# An antibody Fv against tubulin-specific chaperone A

The target is tubulin-specific chaperone A: MGESFSRSCQACWDPEGTAAIVRKKKAQRAAINSYQEVLNRLEDAMNSTGDVQGTMNELRKAERDLQAKNEGKFWDDLQLHNDWGPLAQKAADLKAKMR

The starting Fv, numbered sequentially along each chain: VH: QVQLVQSGAEVKKPGSSVKVSCKASGGTLRKYLVGWVRQAPGQGLEWVGSVLPFYDFRNYARKFQGRVTITADKSSNIAYMELTSLRFEDTAVYYCAREHEEQPRRIFRPYTLALDVWGQGTTVTVSS VL: QSALTQPPSASGSPGQSVTISCTGTYNDVEDDNYVSWYQQHAGKVPKLMIFEDSKRPSGVPDRFSGSKSGNTASLTVSGLQAEDEADYYCSSGFFFTDEPVFGGGTKLTVL

Folding the sequences together gives this model.
């Protein structure tokens, strides 16, 4: 829990609300980064003798994490949206190759 | 309320292509998954593919990979499905549909084919 | 490779309850996958009746209910009425980067 400021300027500034937004965005970024790491390992496994099914299981776990921990709107953060779209497309393309 | 209006029926020869449009009014397609579903005469519902315009994301059913292109014009609120190298078995009604509207509480909402706004369908007949 | 199996038909008398099953392979209907149900009257467009296993869109009567246990989802129509006669389709999916699947459909007859 962050420090609570004096009420003398609460209408002008809400540092607890701002801190919560920052923590949420950091969590969303971390989840996307984790997804990217797993997706890269899946692609590597598919191009070698690696463990494709095990890495697919990891990808499903990462997808659960994205759904469970990711509240809020991507469109409120342009960089987050720009990074996510290509990753989602790569995931769909890799999944289509395995089908 | 959001309404989806599709382009009119098409009669096509085998080997040709068809492009079906899906225009939204009373709401936007930009932030929602738009799915394409077809139904051959007397048959069930079959997934063709989707577009999520906000991310420029497209996902096609394996059966149609290489023959289908699904796109969206974010500014005009229109989605398109183009199917090439048409065969007799592509004769079907083609529907566009938009995913169910929810309060935006999660960026990665569960994807369950929860399609609640449907276009009227476009009959594509492939005959020689 | 995964398919959703529905009975091809189901029937009931007015006022009764009818349950339509939707069974997938190991990974199609389990706890991670969400199931939707669609109603389609002859010559009409499909209508979403249930999403996320058991949720009803606004305007769908509460006599339509969905449930999921193990690898089987169920749509139950209680207080069966003549207008419930239609085809019913389940669908299953988890993440929007997957390819979702439809069941083969069930023709519900009201006797």
């Amino acid at each position: 829990m962050g420090e609570s400021f004096s009420r003398s300027c609460q209408a002008c500034w809400d540092p607890e609300g701002t801190a919560a937004i920052v923590r949420k965005k950091k969590a969303q970024r971390a989840a996307i980064n984790s997804y990217q790491e797993v997706l890269n390992r899946l692609e590597d496994a598919m191009n070698s003798t690696g463990d494709v099914q095990g890495t697919m299981n990891e990808l499903r776990k990462a997808e659960r994490d994205l759904q469970a921990k990711n509240e809020g709107k991507f469109w409120d953060d342009l960089q987050l949206h720009n990074d996510w779209g290509p990753l989602a497309q790569k995931a769909a393309d890799l999944k289509a190759k395995m089908r | 309320q959001v309404q989806l209006v599709q382009s009119g029926a098409e009669v096509k020869k085998p080997g040709s292509s068809v492009k079906v449009s899906c225009k939204a009014s009373g709401g936007t397609l930009r932030k929602y998954l738009v799915g394409w579903v077809r139904q051959a005469p007397g048959q069930g519902l079959e997934w063709v593919g989707s577009v999520l315009p906000f991310y420029d994301f497209r996902n096609y059913a394996r059966k149609f990979q290489g023959r289908v292109t699904i796109t969206a014009d974010k500014s005009s609120n229109i989605a398109y499905m183009e199917l090439t190298s048409l065969r007799f078995e592509d004769t079907a009604v083609y529907y566009c549909a938009r995913e169910h509207e929810e309060q935006p509480r999660r960026i990665f909402r569960p994807y369950t084919l929860a399609l609640d706004v449907w276009g009227q369908g476009t009959t594509v007949t492939v005959s020689s | 490779q995964s398919a959703l199996t529905q009975p091809p038909s189901a029937s009931g008398s007015p006022g009764q309850s009818v349950t339509i099953s939707c069974t997938g392979t190991y990974n199609d209907v389990e706890d991670d996958n969400y199931v939707s149900w669609y109603q389609q009257h002859a010559g009409k467009v499909p209508k979403l009746m249930i999403f996320e296993d058991s949720k009803r869109p606004s305007g769908v009567p509460d006599r339509f209910s969905g449930s999921k246990s193990g690898n089987t989802a169920s749509l139950t129509v209680s207080g069966l009425q003549a207008e419930d006669e239609a085809d019913y389709y389940c669908s299953s999916g988890f993440f929007f980067t997957d390819e979702p699947v439809f069941g083969g459909g069930t023709k519900l007859t009201v006797l």

All structures and binding changes here are computational predictions, not measurements.

## CDR-H2 and the CDR-L3 loop

The first candidate combines heavy-chain Tyr55Leu and light-chain Glu99Phe. Tyr55 lies against target Phe74, His81, Trp84 and Gly85, while Glu99 forms a salt bridge with target Arg99. Once these edits are made, the binder is predicted to grip more tightly than the starting design, and it becomes the reference. Leu55 keeps target Trp84 and Gly85 and adds Gln79, while Phe99 finds no lasting partner. Elsewhere, heavy-chain Lys31 pairs with target Asp76, and light-chain Phe95 reaches target Tyr35. Leucine may fit more easily beside the helix, though neither edit is isolated.

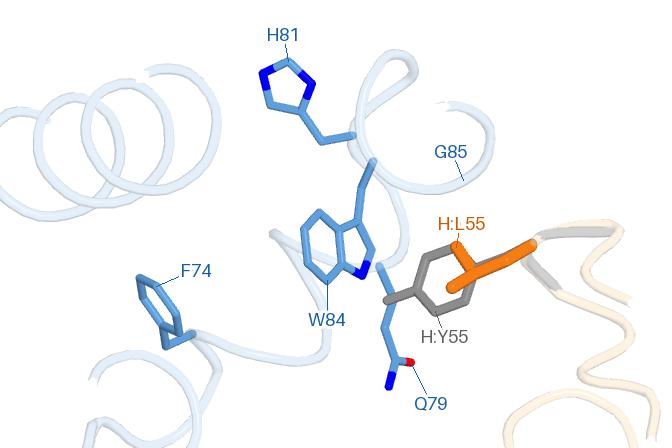
Heavy-chain Tyr55Leu near target Phe74, Gln79, His81, Trp84 and Gly85, with the old side chain gray, the new one orange and target residues blue. Dashes in these pictures mark polar contacts in a single prediction; the text goes by what most predictions agree on, which may be fewer bonds.

Heavy-chain Lys31His and light-chain Thr97Tyr come next. Lys31 pairs with target Asp76; Thr97 hydrogen-bonds to target Glu63 and Lys95 and rests against Ala88, Ala91 and Ala92. If these edits are introduced, predicted binding weakens sharply. No reliable bound arrangement emerges. Histidine is mostly uncharged, and tyrosine may be too large for threonine's niche.

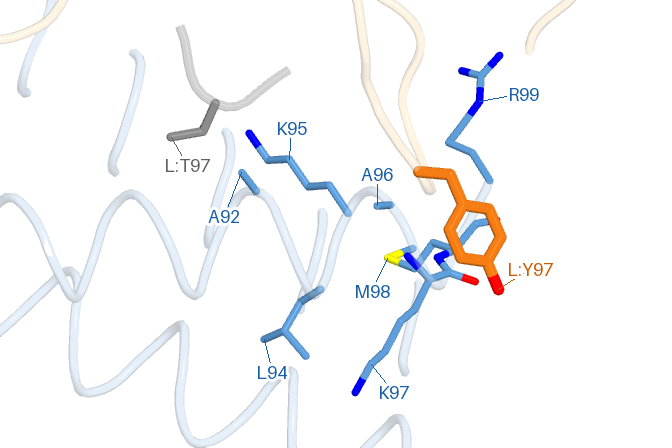
Light-chain Thr97Tyr, overlaid on the earlier pose, near target Ala92, Lys95, Ala96 and Arg99.

Another candidate carries heavy-chain Arg106Gly with light-chain Phe94Leu and Phe96Trp. Arg106 grazes target Asn70, Phe94 covers target Arg60, Glu63, Arg64 and Gln67, and Phe96 meets target Trp84 and Ala88. This variant is predicted to be a much weaker binder than the reference. Its placement is uncertain, but leucine plausibly covers those long polar side chains less well, and tryptophan may crowd its site.

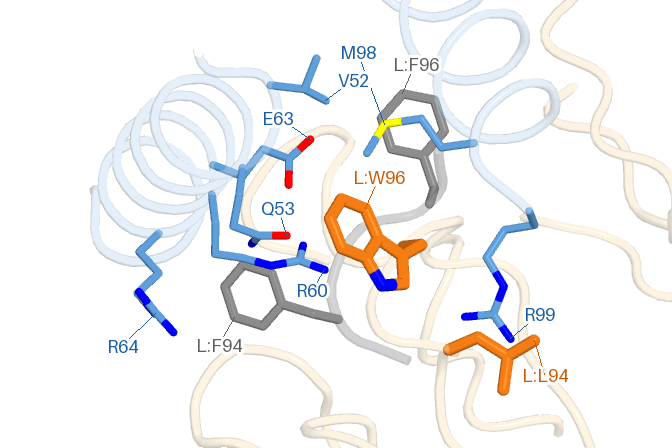
Light-chain Phe96Trp and Phe94Leu, overlaid on the earlier pose, near target Arg60, Glu63, Arg64 and Arg99.

Heavy-chain Phe57Tyr and Pro110Ile accompany light-chain Phe95Tyr. Phe57 lies over target Ala88, Gln89 and Ala92, and Pro110 brushes target Gln67. Phe95 nestles among target Tyr35, Glu63, Leu66, Gln67, Trp75 and Trp84. With these edits, the modelled grip is far looser, and the complex is poorly defined. The added hydroxyls may be costly to bury, or losing proline may reshape CDR-H3.

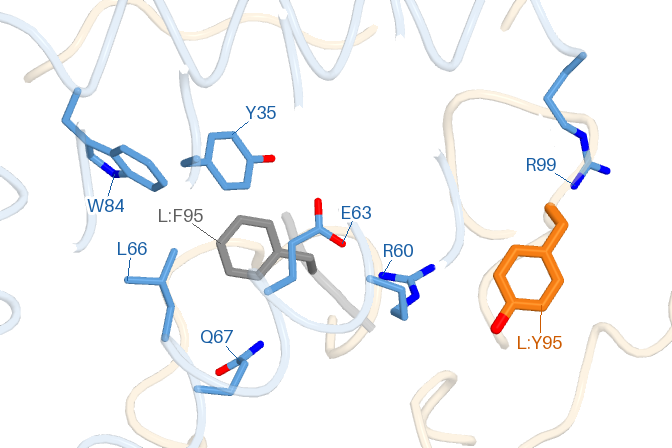
Light-chain Phe95Tyr, overlaid on the earlier pose, near target Tyr35, Glu63, Leu66, Gln67 and Trp84.

## The light-chain acids and CDR-H3

Light-chain Asp31Glu and Asp98Glu lengthen two acids. Asp31 has no regular partner, whereas Asp98 bridges target Arg60 and Lys95, close to the like-charged Glu63. Binding is expected to weaken. Glu31 remains free, Glu98 keeps both salt bridges, and light-chain Asn33 gains a hydrogen bond to target Arg60. However, heavy-chain Lys31 loses target Asp76 and light-chain Phe95 loses target Tyr35. The extra length may shift the fit.

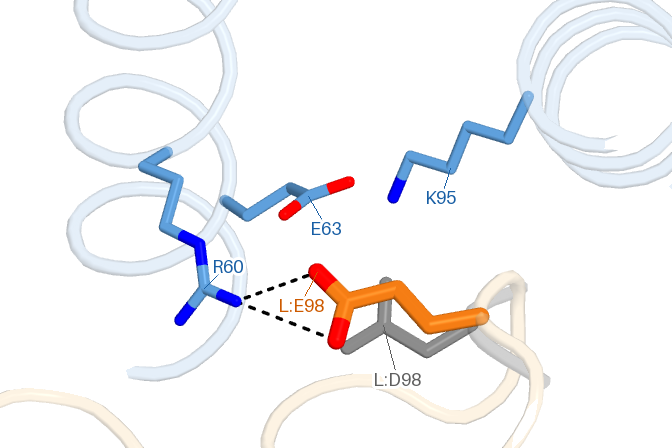
Light-chain Asp98Glu with target Arg60, Glu63 and Lys95.

Heavy-chain Phe108Asp is paired with light-chain Phe96Leu. In the reference, Phe108 contacts target Ala68, Lys69, Phe74 and Trp75, and Phe96 contacts target Trp84 and Ala88. This variant is predicted to be a stronger binder and becomes the reference. Asp108 only skims target Asn70, Glu71 and Gly72, and Leu96 keeps its partners just lightly. Light-chain Thr97 gains a hydrogen bond to target Tyr35 and closer contact with Lys95, though heavy-chain Lys31 loses its salt bridge. Shedding bulk may let CDR-L3 settle better.

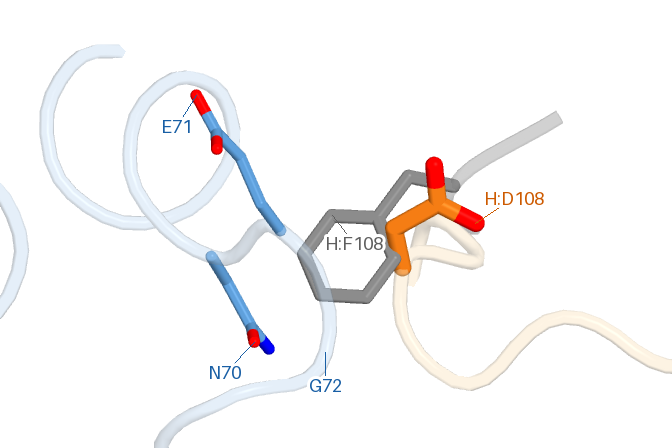
Heavy-chain Phe108Asp, with the old binder overlaid on the new pose, near target Asn70, Glu71 and Gly72.

## The surface around target Trp84

Heavy-chain Phe54Leu joins light-chain Phe95Arg. Phe54 touches target Trp75 and His81, with a backbone hydrogen bond to the latter; Phe95 fills the site lined by target Tyr35, Leu66 and Trp84. Once both are replaced, the predicted grip loosens greatly. No dependable pose is found. Arginine probably suits this largely nonpolar site poorly, and leucine gives up aromatic contact.

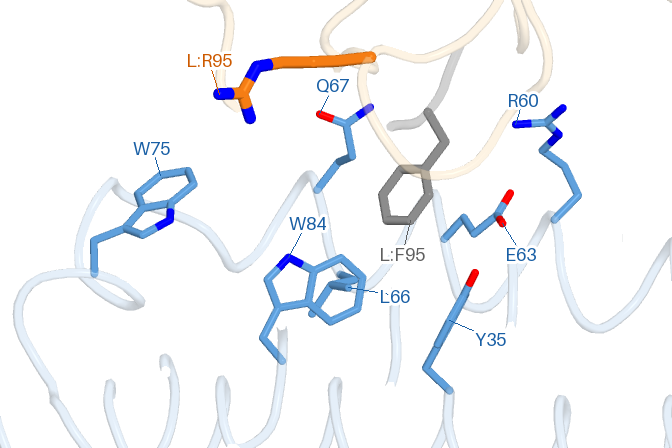
Light-chain Phe95Arg, overlaid on the earlier pose, near target Tyr35, Glu63, Leu66 and Trp84.

Heavy-chain Phe57Ile and light-chain Phe95Thr remove the ring over target Ala88 and Ala92 and the ring beside target Leu66 and Trp84. If they are introduced, computed binding falls steeply. The docking is unresolved, but short, branched side chains are unlikely to replace either flat surface.

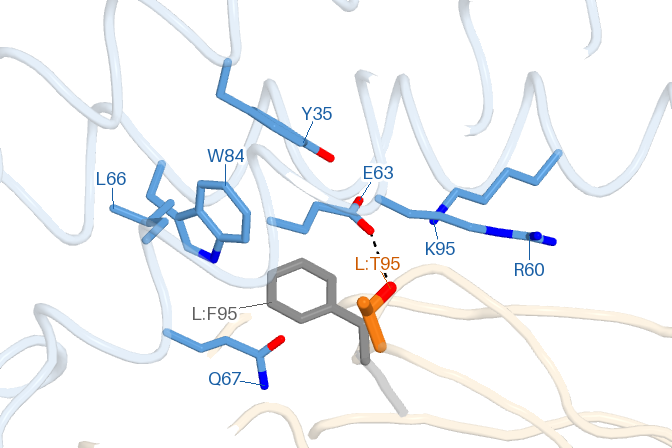
Light-chain Phe95Thr near target Tyr35, Glu63, Leu66, Gln67 and Trp84.

Heavy-chain Leu55Phe comes with light-chain Phe94Glu. Leu55 sits against target His81, Trp84 and Gly85, and Phe94 spans target Arg60 through Gln67. The variant is predicted to be a far weaker binder, without a settled pose. Glutamate might complement the target's arginines, but it sacrifices the ring and brings negative charge near target Glu63. Restoring a ring at heavy-chain position 55 may also cost something.

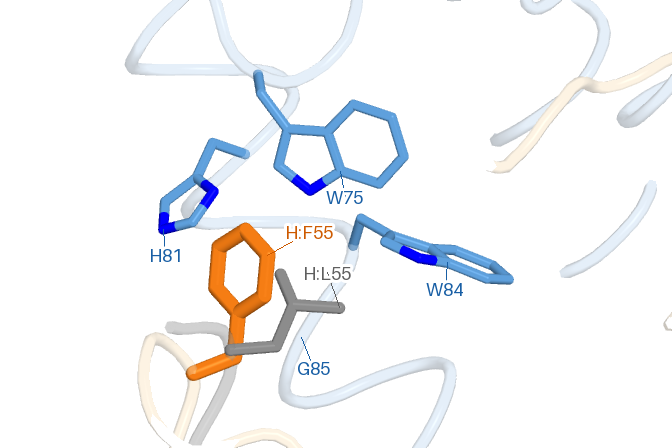
Heavy-chain Leu55Phe, overlaid on the earlier pose, near target Trp75, His81, Trp84 and Gly85.

## CDR-H3 and its surroundings

The next candidate has heavy-chain Pro110Arg with light-chain Thr97Tyr and Phe99Trp. Pro110 lightly touches target Gln67, Thr97 hydrogen-bonds to target Tyr35, Glu63 and Lys95, and Phe99 now leans on target Arg99. With all three enlarged, the binder is expected to hold much more loosely. Its position cannot be assigned reliably. The recurrence of Thr97Tyr suggests crowding there, without isolating it.

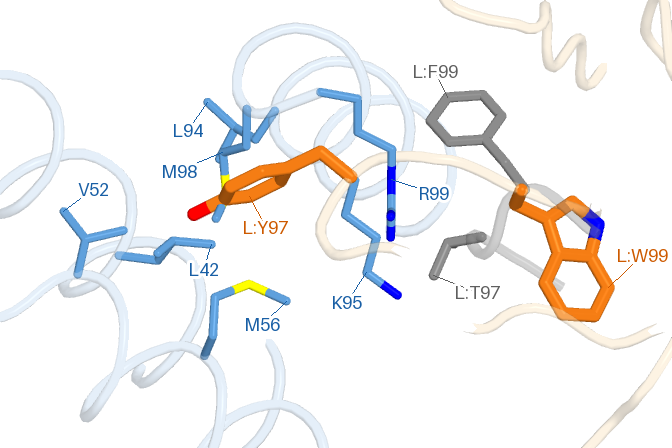
Light-chain Thr97Tyr and Phe99Trp, overlaid on the earlier pose, near target Leu94, Lys95, Met98 and Arg99.

Heavy-chain Arg105Gly, Arg106Tyr and Tyr111Val all fall in CDR-H3. Neither arginine contacts the target consistently, and Tyr111 makes a backbone hydrogen bond to target Gln67. If these edits are introduced, predicted binding improves, and this candidate becomes the reference. Val111 meets target Lys73 and heavy-chain Pro110 settles against target Gln67, while Gly105 and Tyr106 stay free. A smaller residue at 111 may let the loop approach more closely; contacts do not explain any contribution from the other two edits.

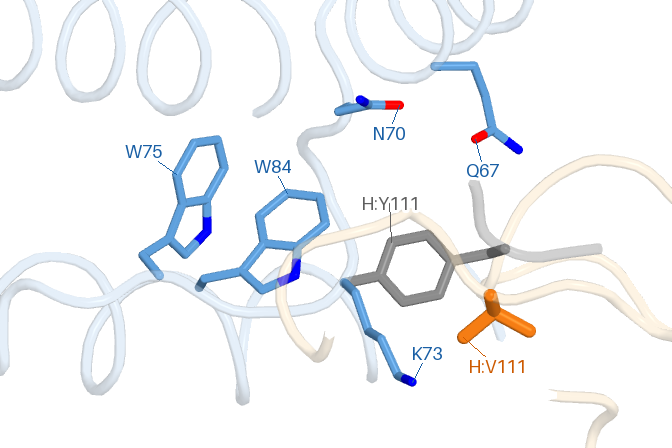
Heavy-chain Tyr111Val near target Gln67, Asn70, Lys73, Trp75 and Trp84.

Heavy-chain Lys31Met and Phe57Gln follow. Lys31 now contacts target Phe74 and hydrogen-bonds through the backbone to Lys73, while Phe57 still covers target Ala88, Gln89 and Ala92. This variant is a much weaker binder in the prediction, with no trustworthy placement. Polar glutamine probably covers the alanines poorly, although losing lysine's charge may matter too.

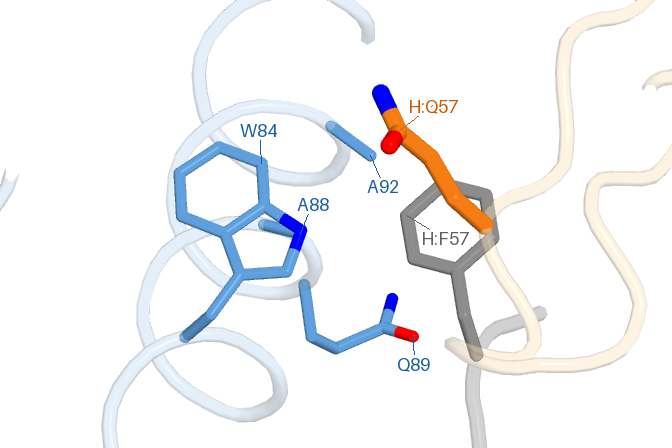
Heavy-chain Phe57Gln near target Trp84, Ala88, Gln89 and Ala92.

Heavy-chain Arg58Glu and Val111Trp alter a residue with a backbone hydrogen bond to target Gln89 and one touching target Lys73. Once they are made, the modelled grip is far looser. Glu58 keeps the hydrogen bond, Trp111 moves to target Trp75 and Trp84, and heavy-chain Pro110 gains a backbone hydrogen bond to target Gln67. Light-chain Asp32 loses its packing against target Arg64. The large indole may displace the binder despite its new contacts, and the charge reversal may contribute.

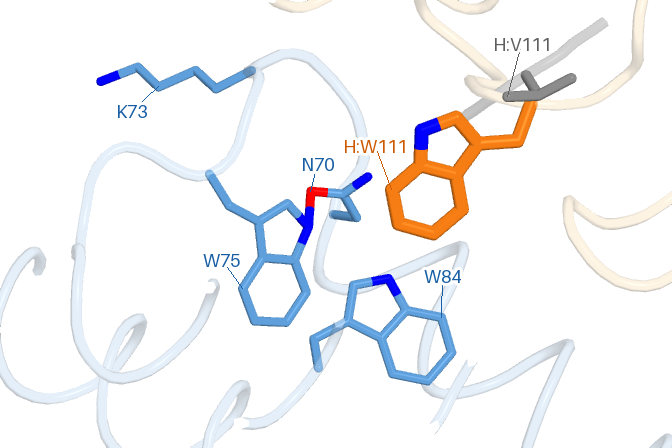
Heavy-chain Val111Trp near target Asn70, Lys73, Trp75 and Trp84.

Heavy-chain Tyr106Phe and Ile107Thr accompany light-chain Thr97Lys. Tyr106 is unengaged, Ile107 contacts target Phe74, and Thr97 occupies its polar niche beside target Lys95. Binding is predicted to weaken greatly, and no clear complex forms. The new lysine may be too long and be repelled by target Lys95, while threonine offers target Phe74 less nonpolar surface.

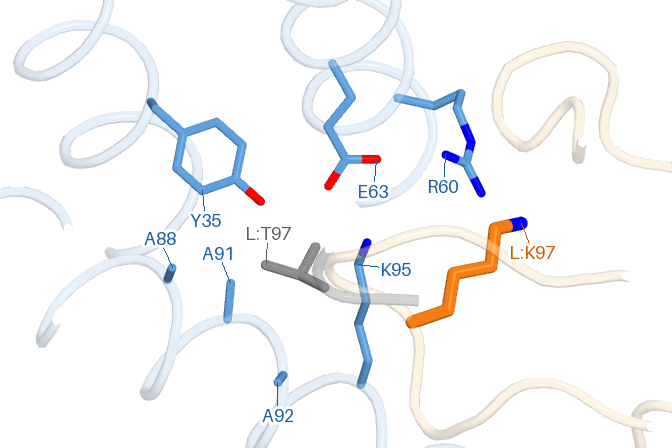
Light-chain Thr97Lys, overlaid on the earlier pose, near target Tyr35, Glu63, Ala91 and Lys95.

## The alanine patch and target Arg64

Heavy-chain Phe57Arg is combined with light-chain Val29Trp and Asp32Trp. Phe57 covers the target's alanine patch, Val29 has no stable contact, and Asp32 forms a salt bridge with target Arg64. The variant is computed to be a far weaker binder. Its pose is indeterminate, but losing the salt bridge and placing charge over the alanines are both plausible costs.

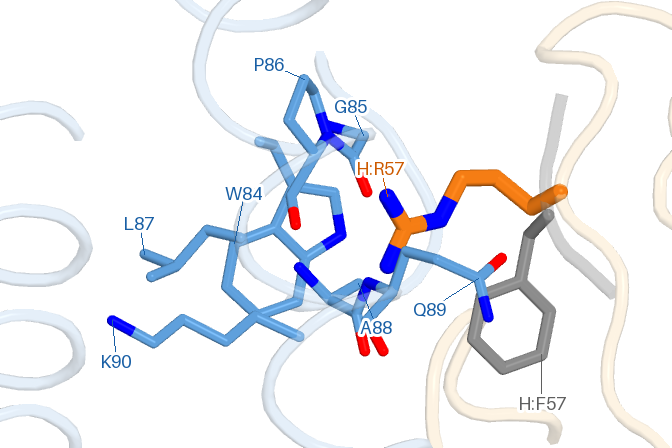
Heavy-chain Phe57Arg, overlaid on the earlier pose, near target Trp84, Gly85, Ala88 and Gln89.

Heavy-chain Val111Tyr is paired with light-chain Phe94Glu. Val111 touches target Lys73; Phe94 lies across target Arg60, Glu63 and Arg64, with a backbone hydrogen bond to Gln67. With these edits, the expected grip is much looser, and the binder has no convincing placement. Tyrosine was compatible with earlier references, so suspicion falls more on losing the Phe94 ring.

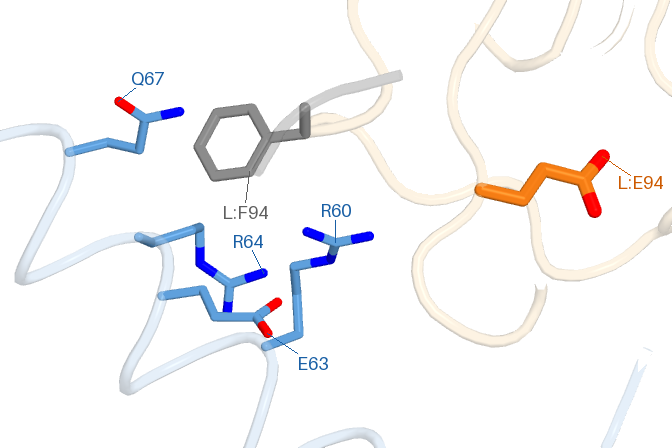
Light-chain Phe94Glu, overlaid on the earlier pose, near target Arg60, Glu63, Arg64 and Gln67.

## What the target wants

The best design carries heavy-chain Tyr55Leu, Arg105Gly, Arg106Tyr, Phe108Asp and Tyr111Val, with light-chain Phe96Leu and Glu99Phe. It is predicted to bind far better than the start, through a confidently modelled interface.

Its sequence is: VH: QVQLVQSGAEVKKPGSSVKVSCKASGGTLRKYLVGWVRQAPGQGLEWVGSVLPFLDFRNYARKFQGRVTITADKSSNIAYMELTSLRFEDTAVYYCAREHEEQPGYIDRPVTLALDVWGQGTTVTVSS VL: QSALTQPPSASGSPGQSVTISCTGTYNDVEDDNYVSWYQQHAGKVPKLMIFEDSKRPSGVPDRFSGSKSGNTASLTVSGLQAEDEADYYCSSGFFLTDFPVFGGGTKLTVL

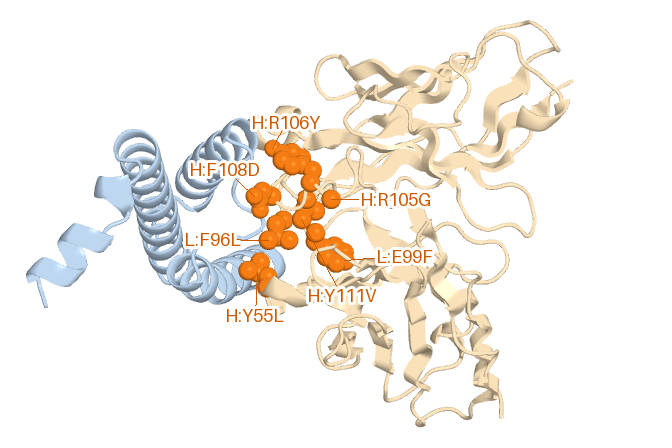
The final complex, with the target pale blue, the binder pale orange and side chains that differ from the start as orange spheres.

The predictions favor keeping phenylalanine at light-chain 94, across target Arg60 and Arg64; at light-chain 95, among target Tyr35, Leu66 and Trp84; at heavy-chain 54, beside target Phe74 and His81; and at heavy-chain 57, over target Ala88 and Ala92. They also favor small, polar light-chain Thr97, with light-chain Asp32 facing target Arg64 and Asp98 between target Arg60 and Lys95.

Around these anchors, the predictions prefer compact aliphatic residues at heavy-chain 55 and 111 and light-chain 96, and accept aspartate at heavy-chain 108. They discourage replacing the anchoring rings, even with tyrosine, enlarging light-chain Thr97, or putting tryptophan at heavy-chain 111. Because every candidate combines edits, these preferences for individual positions remain inferences.